Researcher: The target is an SH3 domain-containing protein from Bradyrhizobium, possibly just one domain of it.

Target sequence: AELKPRAEPDPDNDDTDFAKLHAELAAKRAGLPEGTEPCDLGAWSIDQDPAGLNVRAAPSVKARVLGTLPPPYRLKLGGAENTPDGGWLTEFRIIGFKNGWFLIEGAKPPGKDYEDDKKYPRSAPKPYAGRGWVASSKVGANYANGATRAGGLFQAPFVDAKWVPAQRELGGPIDGDGGPKRLFACSGHWGLVESHDGVRGWWRALCSNQVTNCS

Starting minibinder: MVEKILARIYKEAKKINNLAEYDKFYREIMQEVRKNPEITEEEVEEIRELLNVLEQYVMKKEEKAQQ

A model of the two together, with the target as the first chain:
Amino acid sequence: AELKPRAEPDPDNDDTDFAKLHAELAAKRAGLPEGTEPCDLGAWSIDQDPAGLNVRAAPSVKARVLGTLPPPYRLKLGGAENTPDGGWLTEFRIIGFKNGWFLIEGAKPPGKDYEDDKKYPRSAPKPYAGRGWVASSKVGANYANGATRAGGLFQAPFVDAKWVPAQRELGGPIDGDGGPKRLFACSGHWGLVESHDGVRGWWRALCSNQVTNCS
Amino acid sequence: MVEKILARIYKEAKKINNLAEYDKFYREIMQEVRKNPEITEEEVEEIRELLNVLEQYVMKKEEKAQQ
Repeated sequence: AELKPRAEPDPDNDDTDFAKLHAELAAKRAGLPEGTEPCDLGAWSIDQDPAGLNVRAAPSVKARVLGTLPPPYRLKLGGAENTPDGGWLTEFRIIGFKNGWFLIEGAKPPGKDYEDDKKYPRSAPKPYAGRGWVASSKVGANYANGATRAGGLFQAPFVDAKWVPAQRELGGPIDGDGGPKRLFACSGHWGLVESHDGVRGWWRALCSNQVTNCS
Repeated sequence: MVEKILARIYKEAKKINNLAEYDKFYREIMQEVRKNPEITEEEVEEIRELLNVLEQYVMKKEEKAQQ
């Protein structure tokens, strides 16, 4: 459904900061391609292909490639390797979903947020940073601190949905060796994931932090 | 009826500062929705969309409070 912000917030009765946020989000949604489910998640590329992950103009393998996201990057500073096991992944925002594709924006050089700007090498790979589509099978994320807030995987991306029945022993972020095994889809802040125990469901909030879960 | 529910959300948003409070409020709103069978499925979706915006608002407030 289309977001319908108030045209004239009532300062006596409305939270005007909330009304402003609502208007900003409505404008953002209006700018999404037709049929795109709106999302707002932090995420990263898991694509190991040395050529990188294609970012495409449309949600199709036949669409024009706009640029690429680099494969995992092993950062060395002062003779010491300063990377997670397997290298830093390229982080971005997911802003939409359609038919197995994520619409992304804002890709950052891998590892850049975890290092002093002066120390981050100029030779590091530079991702395509614009808006574009990537295959959902090539995307991962970390659990936000949702396990303590939401308590697990849900059958639908709503607060009043039921928990997935087989999830009692899921750890969430505590299962949490860097997030779910797979990320399939999104709706708002929710991600449809598969835990490392093989349980599928909707997790409330995901993020792009590769070192710690988000709070 | 729908307008009253939407207005309540706009009014109460400033009072909700964390996700536990949001979850309680969400359930209260949806209970009210279920008491009113005249509310159409399209109108329920409108209410859920505004609640989704509220969730984002509350998450931002909660993040700021943790700094």

All structures and outcomes here are predicted by computation, and none has been measured in the laboratory.

What happens if the binder's Asn52 goes to Pro and Tyr57 to Phe?

Modeller: That mutant ranks far worse than the starting design. Phe57 still lies against target Asp17, Phe18 and Leu21, but has no hydroxyl to hydrogen-bond with target Asp15. Pro52 only grazes target His189, and proline probably distorts the binder's third helix. Either mutation could be responsible.

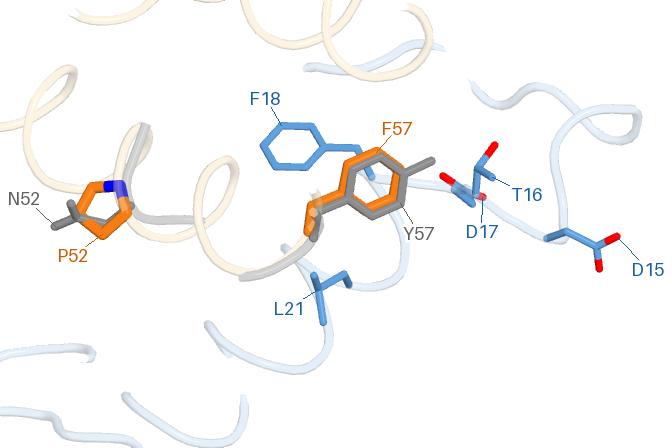
Tyr57 to Phe and Asn52 to Pro near target Asp15, Phe18 and Leu21, with old side chains gray, new ones orange and target residues blue. In every panel, a dashed line is a polar contact in that particular model; the text follows the consensus of the predictions, so the two can differ.

Researcher: What about Leu50 to Met with Glu62 to His?

Modeller: Computed binding goes down. In the third helix, Met50 covers target Phe18 and His22 just as leucine does. His62, however, gives up the glutamate's salt bridge to target Arg149, which may explain the decline.

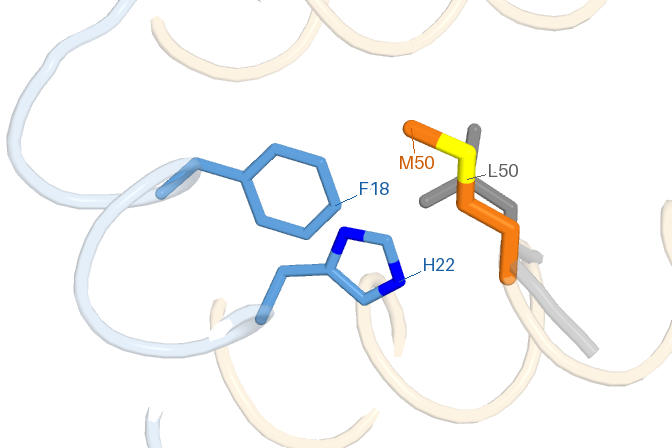
Leu50 to Met beside target Phe18 and His22.

Researcher: And Asp23 to Tyr plus Lys60 to Trp?

Modeller: The pair is predicted to be very damaging. Asp23, in the second helix, forms a salt bridge with target Arg204. Tyrosine packs and hydrogen-bonds there, but cannot pair charges. Trp60 loses the lysine's faint touch on target Leu21, so its bulk adds no steady contact.

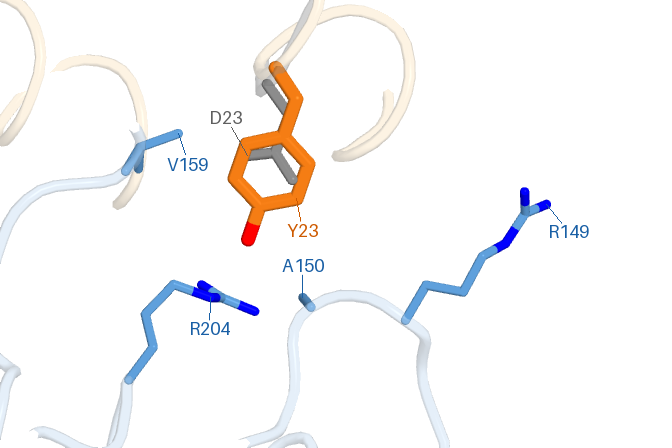
Asp23 to Tyr with target Arg149, Val159 and Arg204.

Researcher: How do Arg27 to Tyr, Glu46 to Ser and Glu55 to Asp fare?

Modeller: They rank much worse. Tyr27 settles against target Asp160, and Ser46 has no steady partner. Asp55 keeps the salt bridge to target Arg204 and adds a hydrogen bond to target His189. These local contacts don't explain the fall, though the binder's first helix does lose its hold on target Asp15.

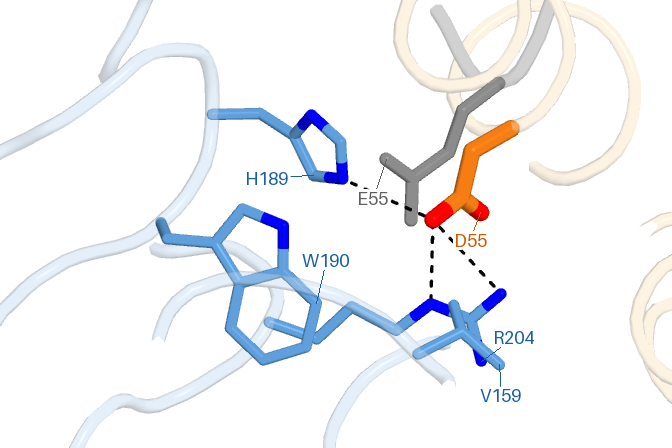
Glu55 to Asp near target His189, Trp190 and Arg204.

Researcher: Suppose we take Asp23 to Glu, Glu46 to Arg and Gln56 to Leu.

Modeller: That is expected to reduce affinity sharply. Glu23 preserves the bridge to target Arg204 and also reaches target Arg149, while Arg46 finds no partner. Leu56 stays against target His189 but trades target Leu25 for Leu21. Binder Tyr10 and Ala13 lose contacts with target Asp15, and no single cause stands out.

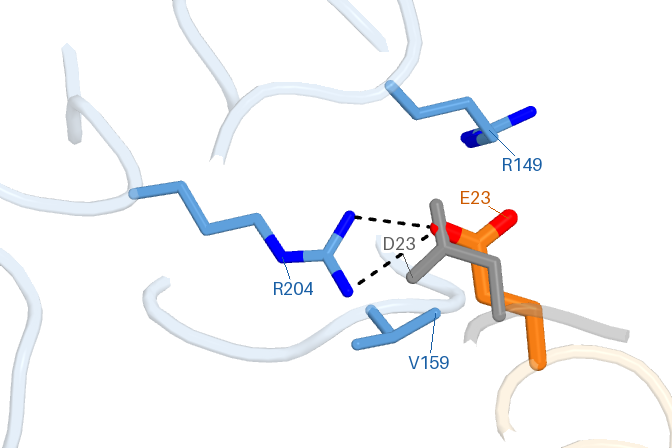
Asp23 to Glu among target Arg149, Val159 and Arg204.

Researcher: What of Tyr10 to Glu, Lys11 to Asn and Glu46 to Trp?

Modeller: Computed binding drops steeply, and the binder shifts position. Tyr10, in the first helix, packs against target Arg6, Phe18 and Ala19 and hydrogen-bonds to target His22. Glutamate retains only the Phe18 contact, and a charge probably suits that aromatic surface poorly. Asn11 and Trp46 lose only marginal contacts.

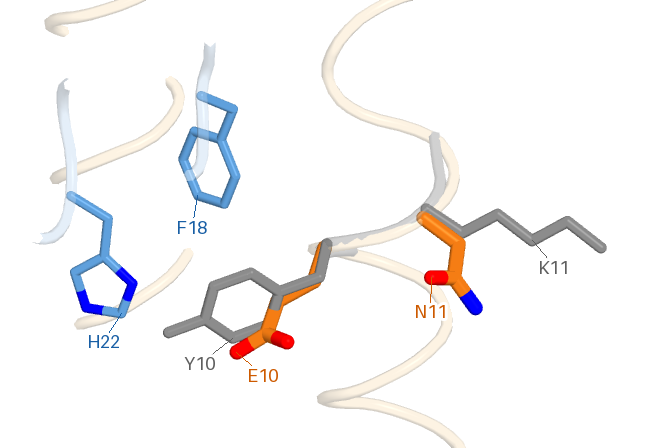
Tyr10 to Glu and Lys11 to Asn near target Phe18 and His22, with the old binder overlaid on the new pose.

Researcher: How about Glu45 to Asp and Asn52 to Asp?

Modeller: Both together are predicted to be tolerated, ranking about level with the starting design, which remains the current lead. Glu45 merely brushes target Ala1, and neither Asn52 nor the new aspartates engage the target steadily, so little seems to be at stake.

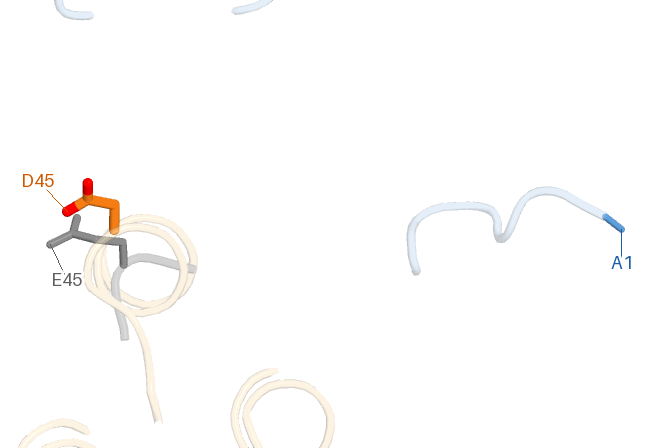
Glu45 to Asp near target Ala1.

Researcher: What if Tyr10 to Glu comes with Tyr26 to Ala and Tyr57 to Phe?

Modeller: The mutant ranks far worse, and the binder again moves. Glu10 hardly reaches target Phe18. Ala26, in the second helix, loses the packing and hydrogen bond with target Asp160, while Phe57 lets go of target Asp15 and Leu21. Weakening anchors on every helix at once probably unsettles the fit.

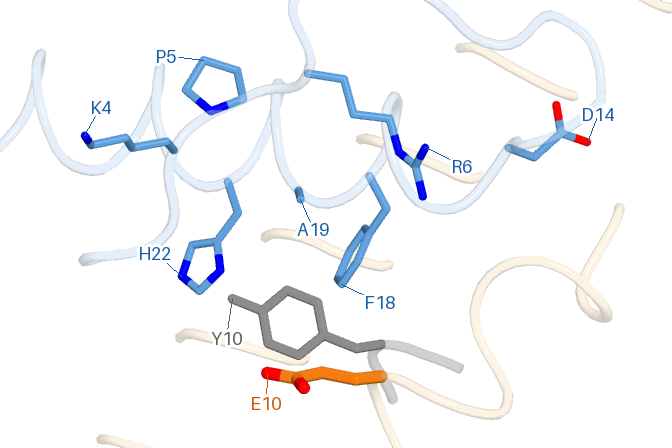
Tyr10 to Glu with target Arg6, Phe18, Ala19 and His22.

Researcher: And Ala7 to Thr, Arg48 to Glu and Glu49 to Ser?

Modeller: A large loss of affinity is expected. Arg48, in the third helix, rests on target Phe158 and forms a salt bridge with target Asp160. Glutamate does neither, and may be repelled by that acid. Ser49 reduces a salt bridge with target Arg29 to a hydrogen bond, and Thr7 makes no steady contact.

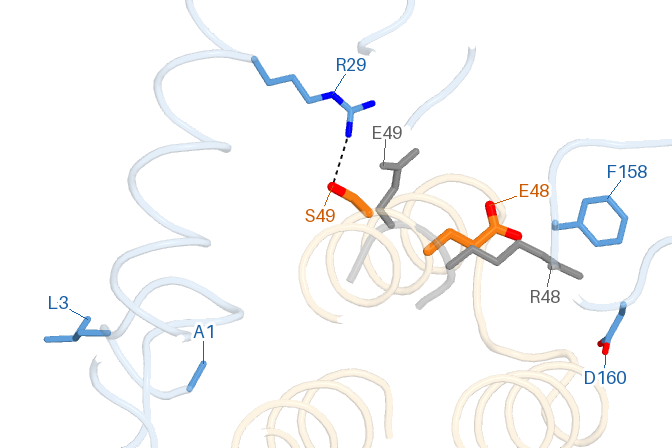
Glu49 to Ser and Arg48 to Glu with target Arg29, Phe158 and Asp160.

Researcher: What do Arg48 to Tyr, Gln56 to Phe and Tyr57 to Trp do?

Modeller: They are predicted to be highly damaging. Tyr48 also loses target Phe158 and Asp160, so a neutral ring seems no substitute for arginine. Phe56 moves from target Leu25 to Leu21. Trp57 keeps most of the tyrosine's packing but lacks its hydrogen bond to target Asp15.

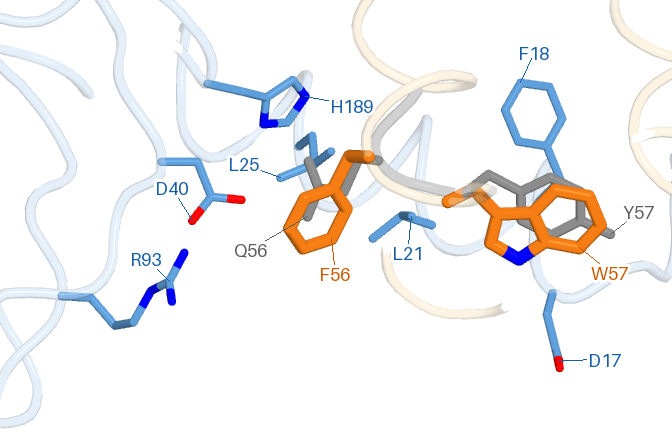
Tyr57 to Trp and Gln56 to Phe near target Phe18, Leu21, Leu25 and His189.

Researcher: What about Tyr26 to His, Glu49 to Phe and Lys64 to Arg?

Modeller: Computed binding goes up, and this mutant becomes the current lead. Phe49 gives up the salt bridge to target Arg29 and instead lies across Leu25, Ala26 and Arg29 on the target's helix. Covering that largely nonpolar patch plausibly helps, though the mutation isn't tested alone. His26 preserves the packing on target Val159 and the hydrogen bond to target Asp160, while Arg64 only skims target Pro9 and Asp10. Binder Glu46 takes over the pairing with target Arg29. Tyr10 loses its backbone bond to target Asp15, so that bond appears dispensable.

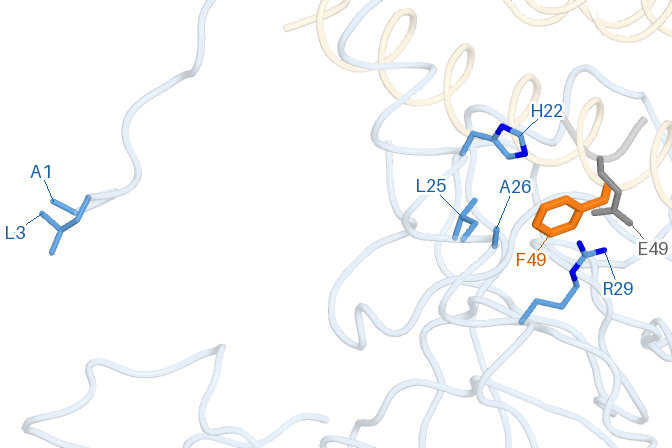
Glu49 to Phe against target Leu25, Ala26 and Arg29.

Researcher: On that lead, how do His26 to Pro, Arg34 to Lys and Val53 to Gln fare?

Modeller: They rank much worse. Val53, in the third helix, nestles among target Phe18, Leu21, His22 and Leu25, whereas polar glutamine keeps only Leu25. Pro26 loses the hydrogen bond to target Asp160 and may kink the second helix. Lys34 keeps its charge, yet fails to bridge to that aspartate.

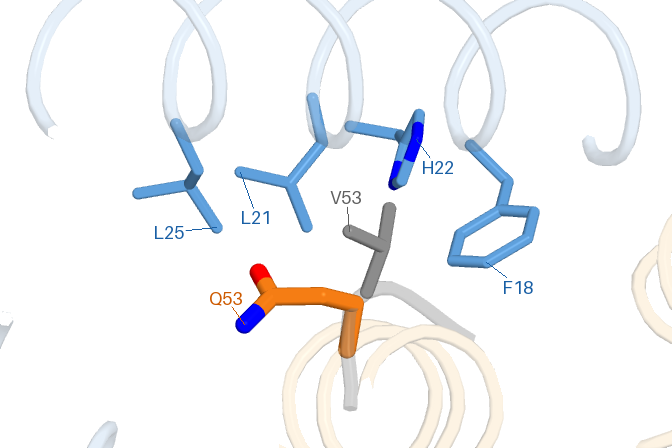
Val53 to Gln among target Phe18, Leu21, His22 and Leu25.

Researcher: And Tyr22 to Gln with Glu55 to Tyr?

Modeller: Computed binding is essentially unchanged, and the current lead stays. Binder position 22 scarcely meets the target either way. Tyr55 loses a salt bridge to target Arg204 and a hydrogen bond to target Trp190, but packs against target His189 and Arg204, which may compensate.

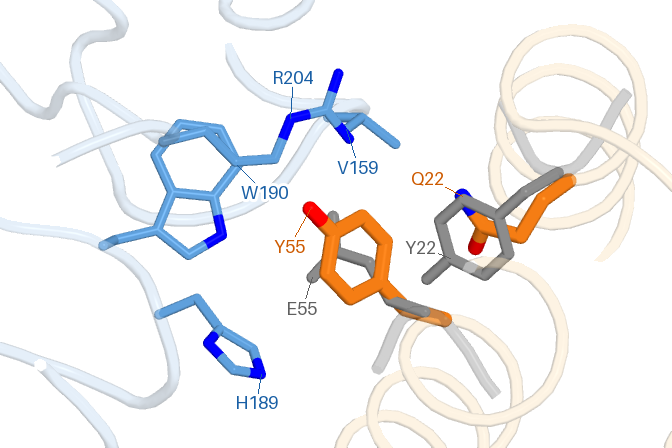
Glu55 to Tyr and Tyr22 to Gln near target His189, Trp190 and Arg204.

Researcher: What happens with Asp23 to Gln, Leu50 to Ile and Gln67 to Phe?

Modeller: They are expected to reduce affinity. Neutral Gln23 stays on target Val159 but loses the bridge to target Arg204. Ile50, branched closer to the backbone, keeps target His22 and loses Phe18. Either could matter, whereas the binder's terminal residue has no steady contact before or after.

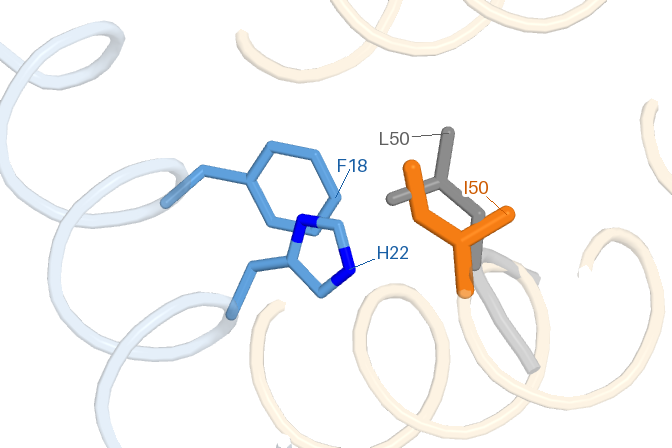
Leu50 to Ile beside target Phe18 and His22.

Researcher: How about Asn52 to Met and Gln56 to Glu?

Modeller: The pair is predicted to be advantageous, and both mutations join the current lead. Asn52 only grazes target Gly188 and His189, while the longer, nonpolar methionine packs against target Leu25 and His189. Glu56 adds packing on target Leu21 and Leu25 and a hydrogen bond to target His189. Together these gains seem to outweigh placing its negative charge near target Asp40.

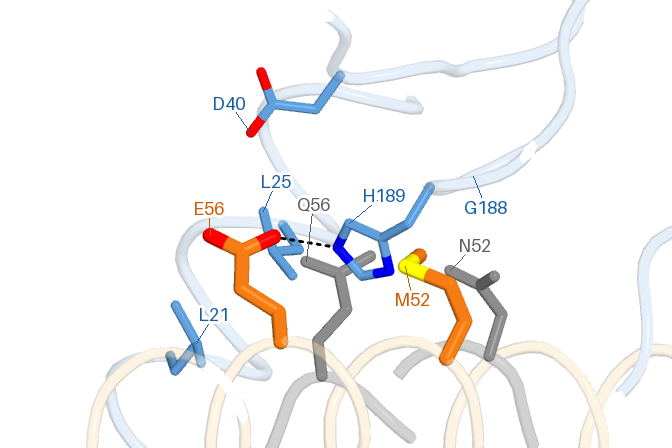
Gln56 to Glu and Asn52 to Met with target Leu21, Leu25, Asp40 and His189.

Researcher: What of Glu3 to Gln, Arg48 to His and Glu56 to Arg?

Modeller: Computed binding falls a long way. Arg56 gains a salt bridge to target Asp40, but loses the hydrogen bond to target His189 and sits close to the like charge of target Lys28. His48 abandons target Phe158 and Asp160, so the blame may be shared. Binder position 3 stays clear of the target.

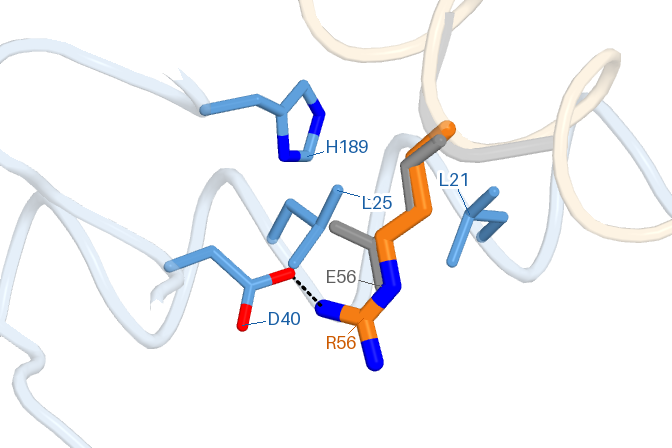
Glu56 to Arg with target Leu21, Leu25, Asp40 and His189.

Researcher: And Asp23 to Glu, Glu55 to Thr and Tyr57 to Ser?

Modeller: This mutant ranks far worse than the current lead. Serine is probably too small to replace the Tyr57 ring against target Asp17, Phe18 and Leu21. Thr55 still touches target His189, but loses the hydrogen bond to it and the bridge to target Arg204. Glu23 keeps the aspartate's contacts.

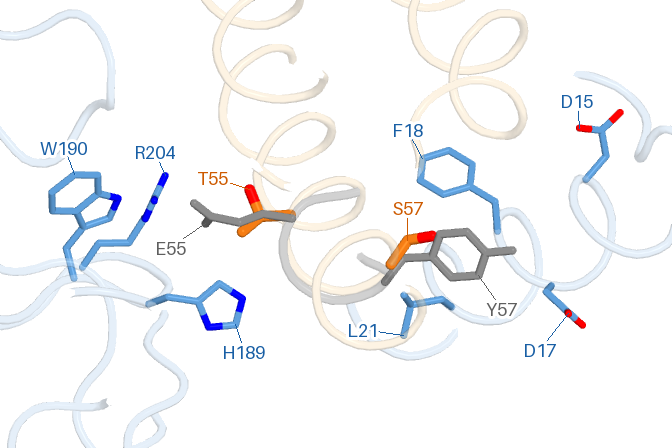
Tyr57 to Ser and Glu55 to Thr near target Phe18, Leu21, His189 and Arg204.

Researcher: Which design comes out best overall?

Modeller: The one carrying Tyr26 to His, Glu49 to Phe, Asn52 to Met, Gln56 to Glu and Lys64 to Arg. It ranks far better than the start, and its interface is predicted with confidence.

Its sequence is: MVEKILARIYKEAKKINNLAEYDKFHREIMQEVRKNPEITEEEVEEIRFLLMVLEEYVMKKEERAQQ

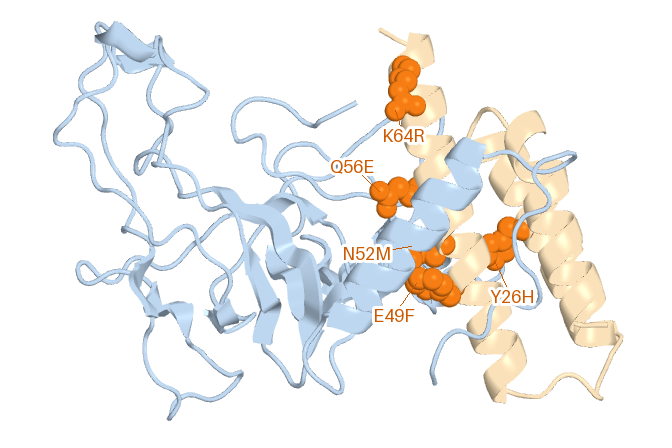
The whole final complex, with the target pale blue, the binder pale orange and side chains that differ from the start as orange spheres.

Researcher: So what does this target want from a binder?

Modeller: The predictions favor aromatic and nonpolar cover along the target helix bearing Phe18, Leu21, His22 and Leu25. Binder Tyr10, Leu50, Val53 and Tyr57 supply it, and Phe49 and Met52 extend it toward target Arg29 and His189.

On the neighboring surface, they favor complementary polar groups. Target Asp160 is met by arginines at binder positions 34 and 48 and a hydrogen-bonding ring at 26. Target Arg204 pairs with binder Asp23 and Glu55, although tyrosine appears tolerated at 55. Binder Glu56 offers a hydrogen bond to target His189.

They argue against proline within the helices, small or strongly polar replacements at binder positions 10, 53 and 57, and any of the tested substitutes for Asp23 or Arg48. Bulky residues that never reach the target show no benefit. Because every mutant combines mutations, these preferences for individual positions remain inferences.